# Nanobody designs against a MIP18 family-like domain-containing protein

The target is a MIP18 family-like domain-containing protein from the Patescibacteria group.

Target sequence: MAKINIKQIKEKLTEVLDPELNISIVDLGLIYETKQLKNYKISILMTLTSMGCPLISTIEQEIKNKLGELGIPENKIEVKLTFDPPWTMDMMSKRAKAMLGI

Starting nanobody, numbered sequentially along the chain: EVQLQASGGGLVQAGGSLRLSCAASGSNFKIFIMAWYRQSPGKERELVAKSIPRWTVYADSVKGRFTISNDAAKNTVDLQMNSLKPEDTAVYYCNARVGGPGTLFEYSRHVWGQGTQVTVSS

Folding the sequences together gives this model.
């Protein structure tokens, strides 16, 4: 844990794709916060483009798989879902907006 | 190869309704987005409605009157047009962003259907 910094975690999260769009969840603006907590735990606060999205467990597992490539065990990764604030299209990167034509 | 077939256009009185339908056919493809555009004579093609997985985008001029709906099992997108006005008169085009399975969105391409005429009379 001491050798893996927040920058590396954030970079790895860019590789996690939304399974319907195949666009990075970072580019879609779904990651609100990434923190290291006590006991070497990683906390990721994220949202979805709409409430009731059935894909949260798929995205959570892909986050854990990608961070596992850095050597972070799954039991040290906490993924929290929030809709406060609600996601808006303005949260997407310029790249994602351009790809989606919005 | 993916082909789009649009249908449902026609002539309708102001205040009336029409439902456009667009079906995608082909093999070994994934549709990321389906959309409806329209073009009036002498004007540029404009977005009417776009169905992105889990959200929709509408032109301001059609909000509350038009509803886009996507049926992924049938690879169809419909546009329900209610409270039609003469200014809705245009050729309507369906559009899909498509790629191969597993392809990143940035490598997707646009596929266009043939236009269908909608004419709204006073």
């Amino acid at each position: 844990m001491a050798k893996i910094n927040i920058k590396q975690i954030k970079e790895k999260l860019t590789e996690v794709l939304d399974p319907e769009l195949n666009i990075s969840i970072v580019d879609l603006g779904l990651i609100y916060e990434t923190k290291q907590l006590k006991n070497y735990k990683i906390s990721i606060l994220m949202t979805l483009t709409s409430m009731g999205c059935p894909l949260i467990s798929t995205i959570e597992q892909e986050i854990k798989n990608k961070l596992g490539e850095l050597g972070i065990p799954e039991n040290k990764i906490e993924v929290k879902l929030t809709f406060d604030p609600p996601w808006t299209m303005d949260m997407m990167s310029k790249r994602a907006k351009a790809m989606l034509g919005i | 190869e993916v082909q789009l077939q649009a249908s449902g256009g026609g002539l309708v009185q102001a205040g009336g309704s029409l439902r456009l339908s667009c079906a995608a056919s082909g093999s070994n493809f994934k549709i990321f987005i389906m959309a409806w555009y329209r073009q009036s004579p002498g004007k540029e093609r404009e977005l009417v409605a776009k169905s992105i997985p889990r959200w929709t985008v509408y032109a301001d001029s059609v909000k509350g009157r038009f509803t886009i709906s996507n049926d992924a099992a049938k690879n169809t997108v419909d546009l329900q047009m209610n409270s039609l006005k003469p200014e809705d008169t245009a050729v309507y085009y369906c559009n899909a962003r498509v790629g191969g399975p597993g392809t990143l969105f940035e490598y997707s391409r646009h596929v266009w259907g043939q236009g269908t005429q909608v004419t709204v009379s006073s």

All structures here were predicted, and every verdict on binding was computed from a modelled interface rather than measured.

## The target's loop around Glu20 and Leu21

The first design swapped the nanobody's Phe32 to Trp and Arg54 to Trp, and it was a far poorer predicted binder than the starting sequence, which remained the current lead. In CDR1, Phe32 had rested against the target's Leu21 and Asn22. In CDR2, Arg54 had formed salt bridges with the target's Asp18 and Glu20, hydrogen-bonded to its Thr49 and touched its Cys53. The variant could not be placed reliably on the target, so its contacts were unknown. Either bulky ring may have crowded the loop.

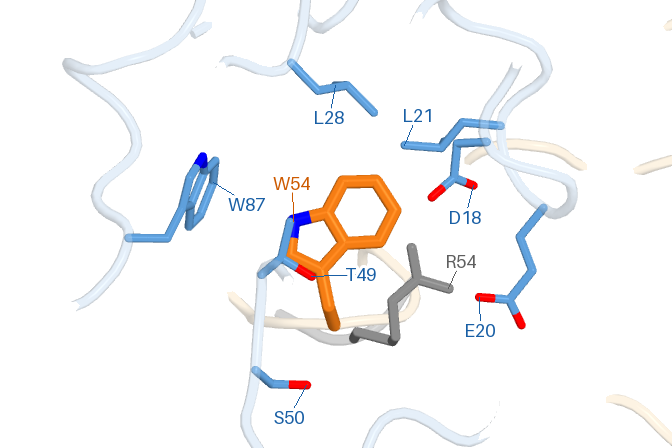
Arg54 to Trp, overlaid on the earlier pose near the target's Asp18, Glu20 and Thr49, with the old side chain gray, the new one orange and target residues blue. Dashes in these pictures mark polar contacts in a single prediction; the discussion ignores those that don't recur across predictions.

With Phe32 to Leu, Pro53 to His and Phe105 to Arg, predicted affinity was much lower. All three original residues had touched the target's Leu21. Phe105, in CDR3, had also lain against the target's Ile23, Met99 and Leu100, while its backbone hydrogen-bonded to that of the target's Asn22. No dependable complex emerged. Burying a charge among such oily side chains is usually costly, which made Arg105 a plausible suspect.

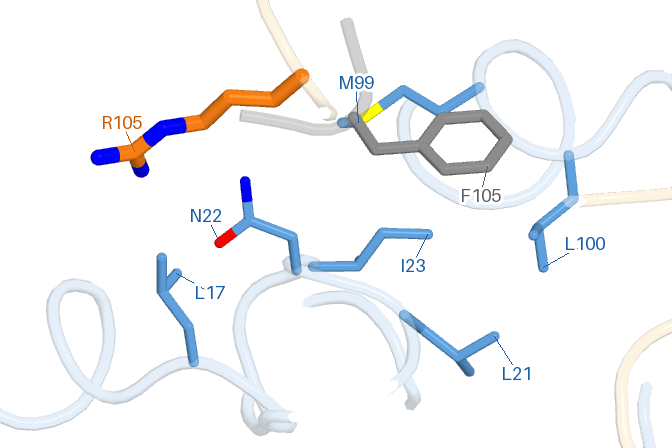
Phe105 to Arg beside the target's Leu21, Ile23, Met99 and Leu100.

## The nonpolar surface around the target's Leu21 and Ile23

Next came Phe105 to Ile and Glu106 to Pro, and computed binding went down. Glu106 had made a salt bridge with the target's Arg95. Proline cannot supply that charge and restricts the backbone, while isoleucine covers less surface than phenylalanine. Either could have mattered, but the modelled arrangement was too uncertain to tell.

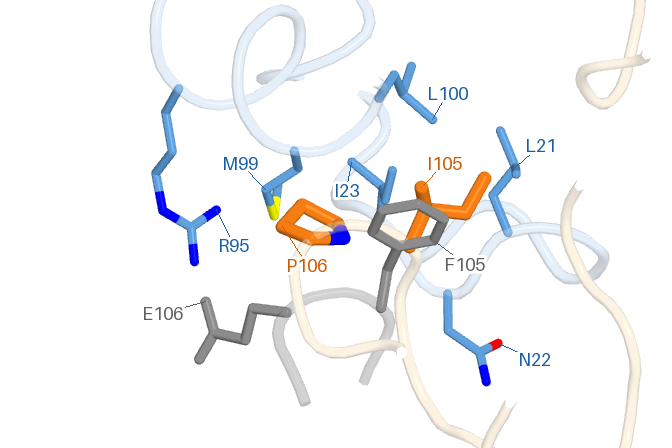
Phe105 to Ile and Glu106 to Pro, superimposed on the earlier pose by the target's Ile23, Arg95 and Met99.

A design combining Ile52 to Phe with Phe105 to Tyr was strongly disfavored by the calculation. Ile52, in CDR2, had shared the target's Leu21 with Phe105, and the variant found no convincing position. Both swaps added bulk around the same leucine, and the tyrosine hydroxyl may have been awkward in nonpolar surroundings.

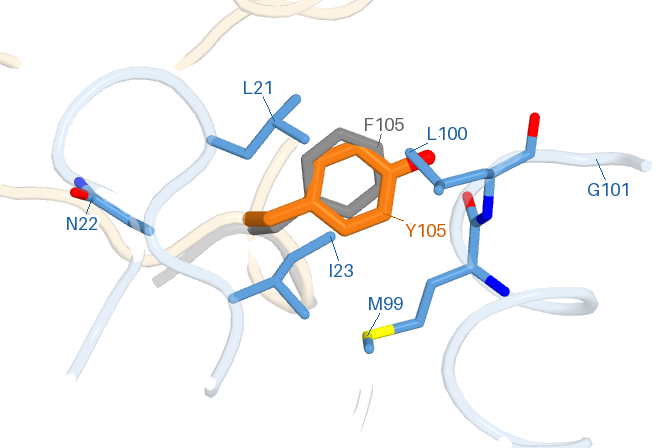
Phe105 to Tyr, set on the earlier pose among the target's Leu21, Ile23, Met99 and Leu100.

Swapping Lys30 to Tyr, Ile52 to Met and Pro53 to Lys was predicted to be very damaging. Lys30, in CDR1, had hydrogen-bonded to the backbone of the target's Pro19 and Glu20, and Pro53 had sat against the target's Glu20 and Leu21. The new contacts could not be read. Tyrosine lacks lysine's flexible, charged tip, which suits backbone carbonyls, and losing proline may have altered the shape of CDR2.

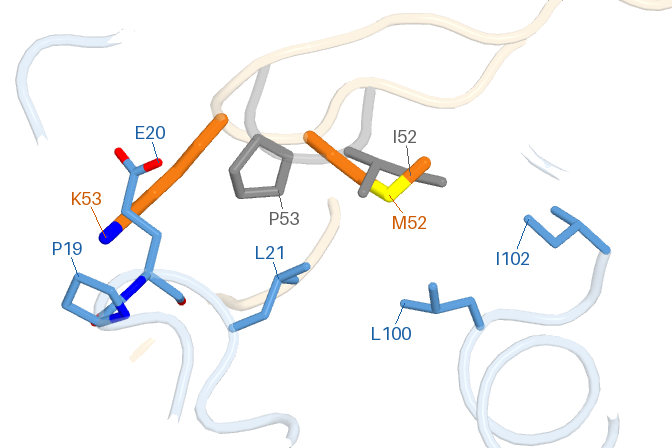
Pro53 to Lys and Ile52 to Met, overlaid on the earlier pose near the target's Glu20, Leu21 and Leu100.

Three CDR3 swaps, Gly102 to Glu, Leu104 to Tyr and Phe105 to Ile, gave a far poorer predicted binder. Gly102 had only grazed the target's Asn22, and Leu104 had leaned on the target's Leu17. No trustworthy model resulted. The drop exceeded that of the earlier Ile105 design, hinting that the accompanying swaps added a cost of their own.

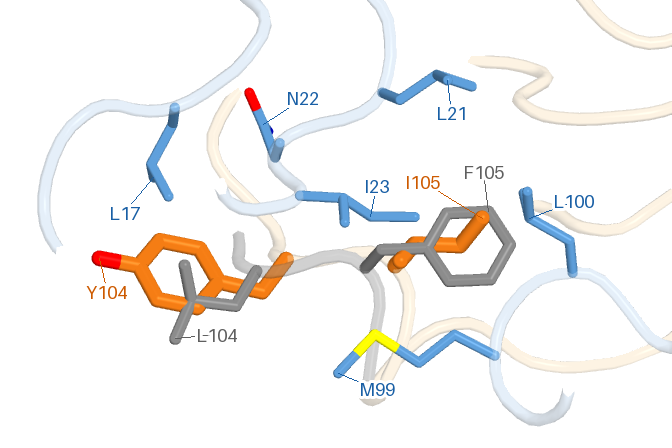
Phe105 to Ile and Leu104 to Tyr beside the target's Leu17, Leu21 and Ile23.

## The target's C-terminal end and the patch around Trp87

When Lys50 to Gln was paired with Arg97 to Glu, computed binding fell steeply. Lys50, in CDR2, had hydrogen-bonded to the backbone of the target's Leu100 and Gly101, and Arg97, in CDR3, to that of the target's Met99. The variant's placement was unreliable. Exposed carbonyls at the end of a helix welcome positive charge, so removing both cations while adding an acid may have made this region less hospitable.

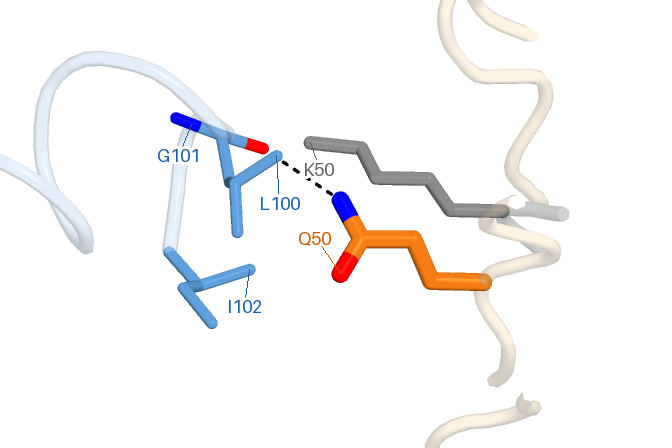
Lys50 to Gln next to the target's Leu100, Gly101 and Ile102.

For Trp55 to Phe with Phe105 to Ile, predicted affinity was lower, and here the model was clear enough to inspect. Trp55, in CDR2, had spanned the target's Leu21, Thr49, Trp87, Met89, Met92 and Leu100, and the smaller ring no longer reached either leucine. Ile105 kept the target's Ile23 and Met99 but lost the same leucines and the backbone bond to Asn22.

Elsewhere, the nanobody's Ile33 and Ile52 gained contact with the target's Leu100, and Leu104 with its Asn22. However, Lys30 lost its bond to the target's Pro19, and Phe32 its contact with the target's Asn22. The shifted interface apparently did not make up for two smaller side chains.

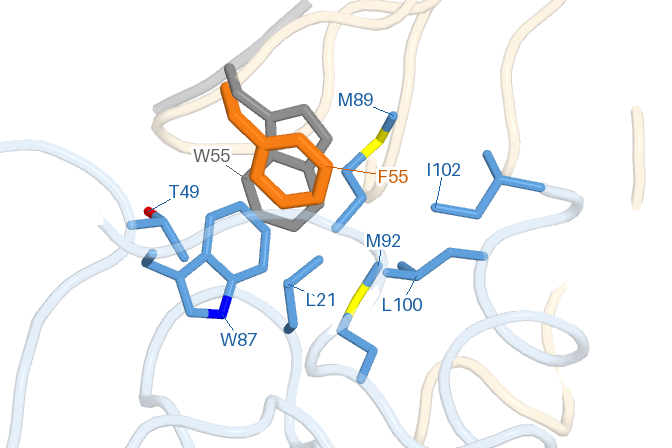
Trp55 to Phe among the target's Leu21, Thr49, Trp87, Met89, Met92 and Leu100.

The combination of Val57 to Ile, Leu104 to Ala and Phe105 to Tyr was heavily disfavored by the calculation. Val57, in CDR2, had touched the target's Met89 and Ile102. The variant's binding mode was unresolved. Isoleucine was a modest enlargement, whereas alanine removed most of the side chain facing the target's Leu17, and Tyr105 again brought a hydroxyl to an oily site.

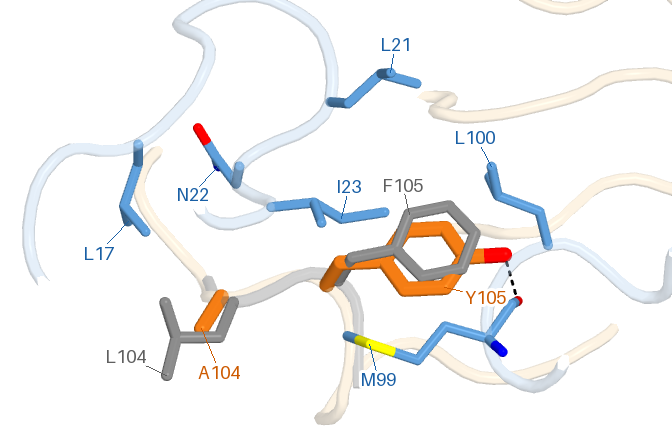
Phe105 to Tyr and Leu104 to Ala near the target's Leu17, Leu21 and Ile23.

## The flanks of the target's Leu21 and Leu100

Pro53 to Asn together with Glu106 to Leu sent computed binding sharply down. Asparagine put a polar group where proline had met the target's Leu21, and leucine could not form the salt bridge to the target's Arg95. Both were reasonable explanations, though no credible complex was available to test them.

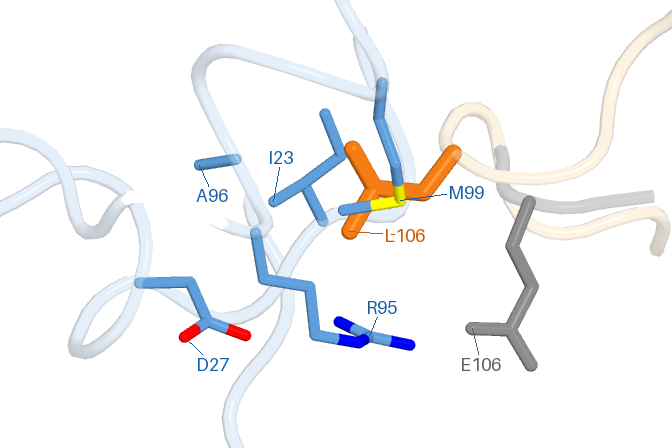
Glu106 to Leu, placed on the earlier pose near the target's Arg95 and Met99.

The design with Trp55 to Tyr and Val57 to Leu had much lower predicted affinity. Both original residues had contacted the target's Met89, and the new pair gave no well-defined arrangement. Tyrosine offers less nonpolar surface than tryptophan, and leucine branches differently from valine, so even these conservative swaps may have spoiled the fit.

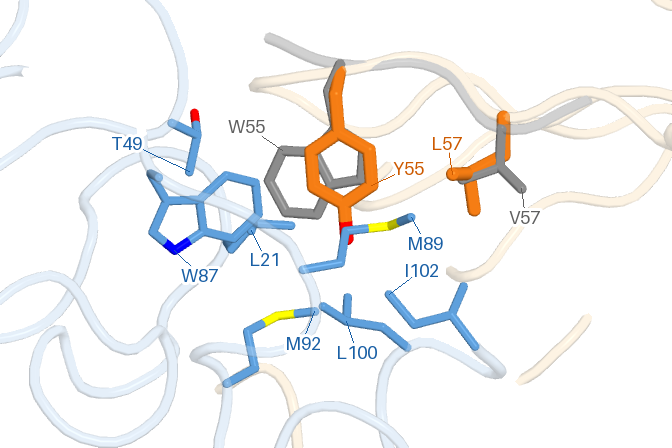
Trp55 to Tyr and Val57 to Leu, overlaid on the earlier pose by the target's Trp87, Met89 and Ile102.

Changing Ile33 to Met, Ile52 to Val and Phe105 to Trp was predicted to be highly damaging. Ile33, in CDR1, had just brushed the target's Leu100, while the other two had flanked its Leu21. The prediction did not settle on a pose. Valine may have fallen short of that leucine, or tryptophan may have overfilled the space phenylalanine occupied.

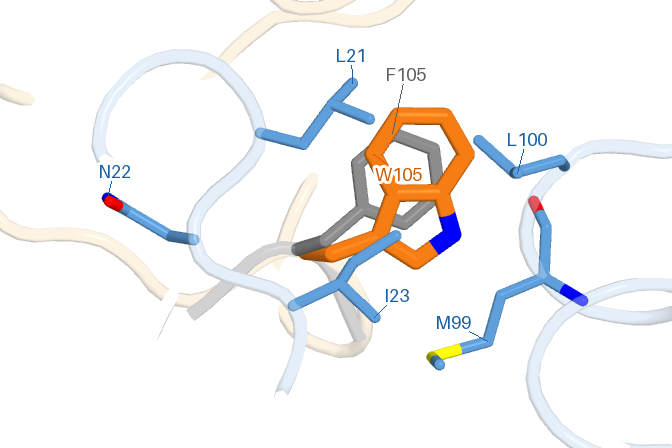
Phe105 to Trp, superimposed on the earlier pose among the target's Leu21, Ile23, Met99 and Leu100.

## CDR3 along the target's Leu17 and Asn22

With Gly102 to Asn and Leu104 to Gly, the nanobody was a much poorer predicted binder. Position 102 had offered little contact to lose, but glycine at 104 removed the side chain that met the target's Leu17 and probably loosened the loop. That reading stayed tentative without a reliable structure.

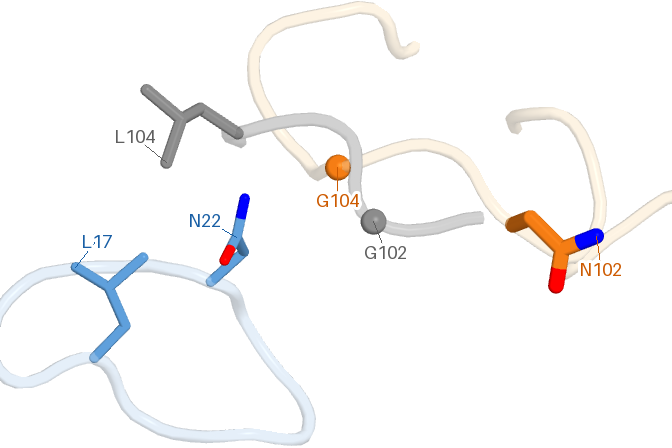
Leu104 to Gly and Gly102 to Asn beside the target's Leu17 and Asn22.

Computed binding also dropped a long way for Leu104 to Val with Glu106 to Leu. Valine had less reach toward the target's Leu17, and leucine again left the target's Arg95 without its acidic partner. Where this variant would sit remained unclear, so the two effects could not be separated.

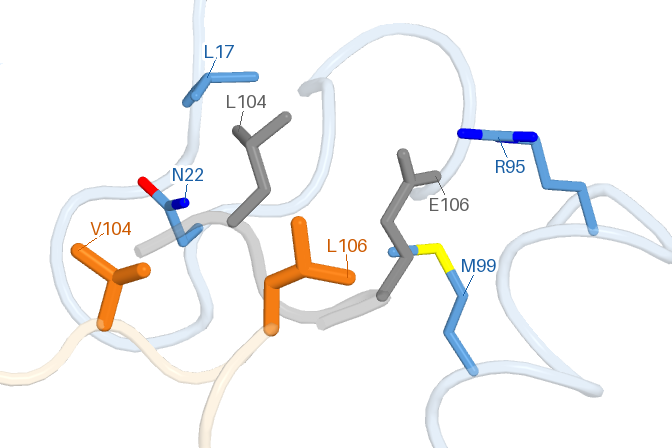
Glu106 to Leu and Leu104 to Val near the target's Leu17, Arg95 and Met99.

Thr103 to Ser plus Phe105 to Trp was strongly disfavored by the calculation. Thr103 had hydrogen-bonded to the target's Asn22 through its backbone, which serine could in principle also do. Although the complex was too uncertain to interpret, suspicion fell on the larger ring at 105. The starting sequence was still the current lead.

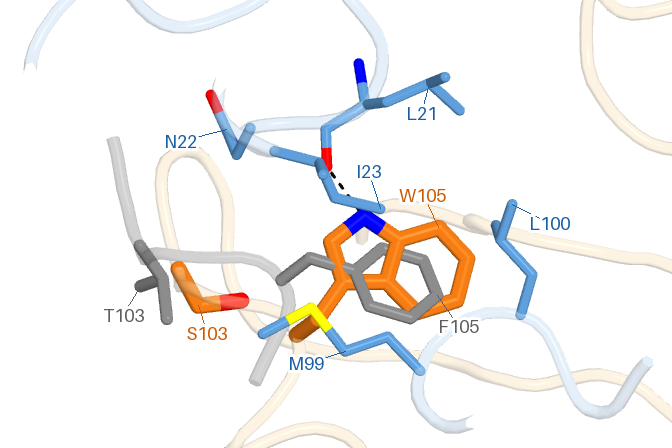
Phe105 to Trp and Thr103 to Ser by the target's Leu21, Asn22 and Ile23.

## CDR2 and CDR3 across the site

The design carrying Pro53 to Leu, Arg54 to His and Leu104 to Arg was a far better predicted binder and became the current lead, with all three swaps carried forward. Leu53 kept proline's contacts with the target's Glu20 and Leu21. His54 gave up arginine's salt bridges, hydrogen bond and Cys53 contact, and rested against the target's Ser50. Arg104 still touched the target's Leu17, presumably through its long hydrocarbon stem, but brought a like charge close to the target's Arg95.

The nanobody's Ile33 and Ile52 now lay against the target's Leu100, and Glu106 against its Met99. Meanwhile Trp55 lost the target's Met92 and Leu100, and Arg97 lost its bond to the target's Met99. These contacts did not readily explain so large a gain, and no single swap could be credited. The loops may simply have seated better as a whole.

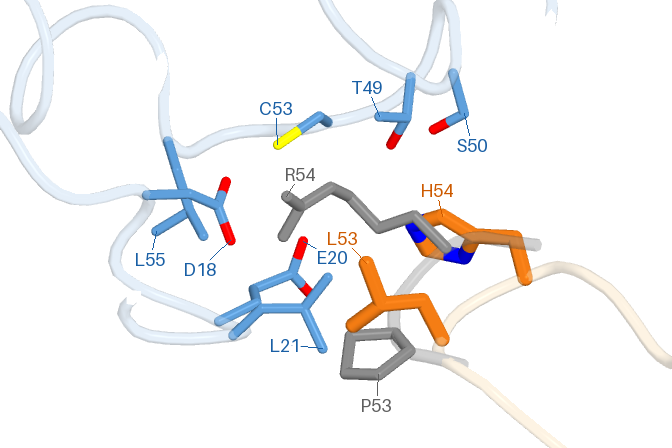
Arg54 to His and Pro53 to Leu near the target's Asp18, Glu20, Leu21, Thr49 and Ser50.

On this new lead, Leu53 to Ala, Trp55 to Phe and Phe105 to Tyr made predicted affinity much lower, and none was kept. Ala53 retained the target's Leu21 but lost its Glu20. Phe55 held the target's Thr49, Trp87 and Met89 and added Met92. Tyr105 stayed against the target's Ile23, Met99 and Leu100 and hydrogen-bonded to the Met99 backbone, but lost the backbone bond with Asn22.

His54 traded the target's Ser50 for a hydrogen bond to its Glu20, Val57 gained the target's Met89 and Ile102, and Lys30 stopped leaning on the target's Glu20. New bonds evidently did not guarantee improvement. As with Ile105, losing the backbone pairing with Asn22 may have counted for more.

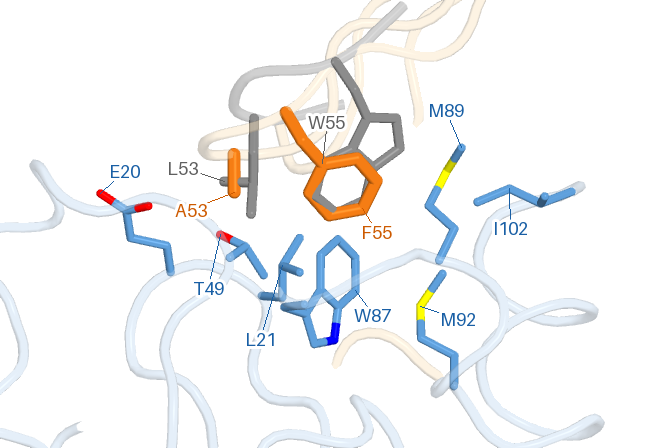
Trp55 to Phe and Leu53 to Ala among the target's Glu20, Leu21, Thr49, Trp87 and Met89.

Arg97 to Thr with Gly102 to Asn was predicted to be advantageous, and this design became the current lead. Arg97 had by then only skimmed the target's Met99, and Thr97 made no consistent target contact. Asn102, like glycine, merely grazed the target's Asn22, although Lys30 gained a hydrogen bond to that residue. The benefit was probably indirect, perhaps through the shape of CDR3. It also suggested that Asn102 had not been the main problem when paired with Gly104.

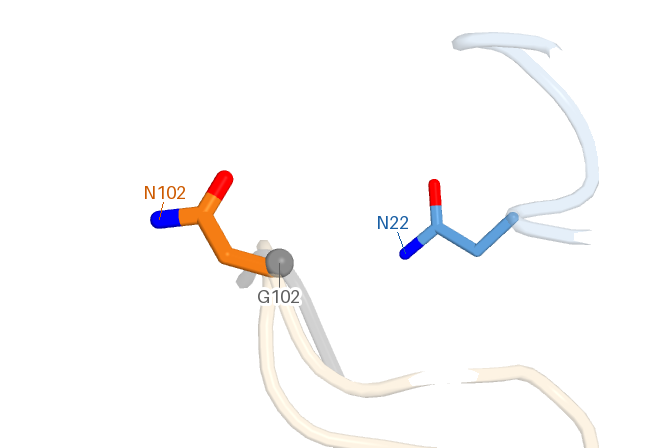
Gly102 to Asn beside the target's Asn22.

## What the target wants from a binder

The best design overall carried Pro53 to Leu, Arg54 to His, Arg97 to Thr, Gly102 to Asn and Leu104 to Arg. Its predicted affinity was far higher than that of the start, with moderate confidence in the modelled interface.

Final nanobody: EVQLQASGGGLVQAGGSLRLSCAASGSNFKIFIMAWYRQSPGKERELVAKSILHWTVYADSVKGRFTISNDAAKNTVDLQMNSLKPEDTAVYYCNATVGGPNTRFEYSRHVWGQGTQVTVSS

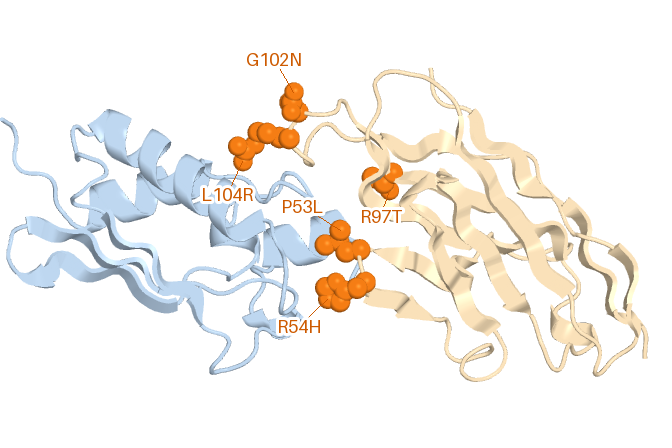
The whole final complex, with the target pale blue, the nanobody pale orange and side chains that differ from the start as orange spheres.

The predictions favored nonpolar cover for the target's exposed hydrophobic residues. In the best design, Phe105 met the target's Ile23, Met99 and Leu100, and Trp55 met its Leu21, Thr49, Trp87 and Met89. Phe32 and Leu53 also covered the target's Leu21, and Ile33 and Ile52 its Leu100.

Around this core, the models favored lysines at 30 and 50 to bond with the target's backbone, and an acid at 106 for its Arg95. They also favored a CDR3 shape that let the backbone of Pro101, Thr103 and Phe105 bond to the target's Asn22. Leucine or the long arginine suited position 104, beside the target's Leu17. Histidine served at 54, against the target's Thr49, so the original salt bridges were dispensable in that setting, as was the arginine at 97.

The calculations argued against replacing Phe105, shrinking Trp55, removing either lysine or Glu106, putting polar residues or alanine at 53, and shortening the side chain at 104. Because every swap came with others, these preferences are inferences from combinations, best supported at position 105, where smaller, larger, polar and charged replacements all appeared only in poorer predicted binders.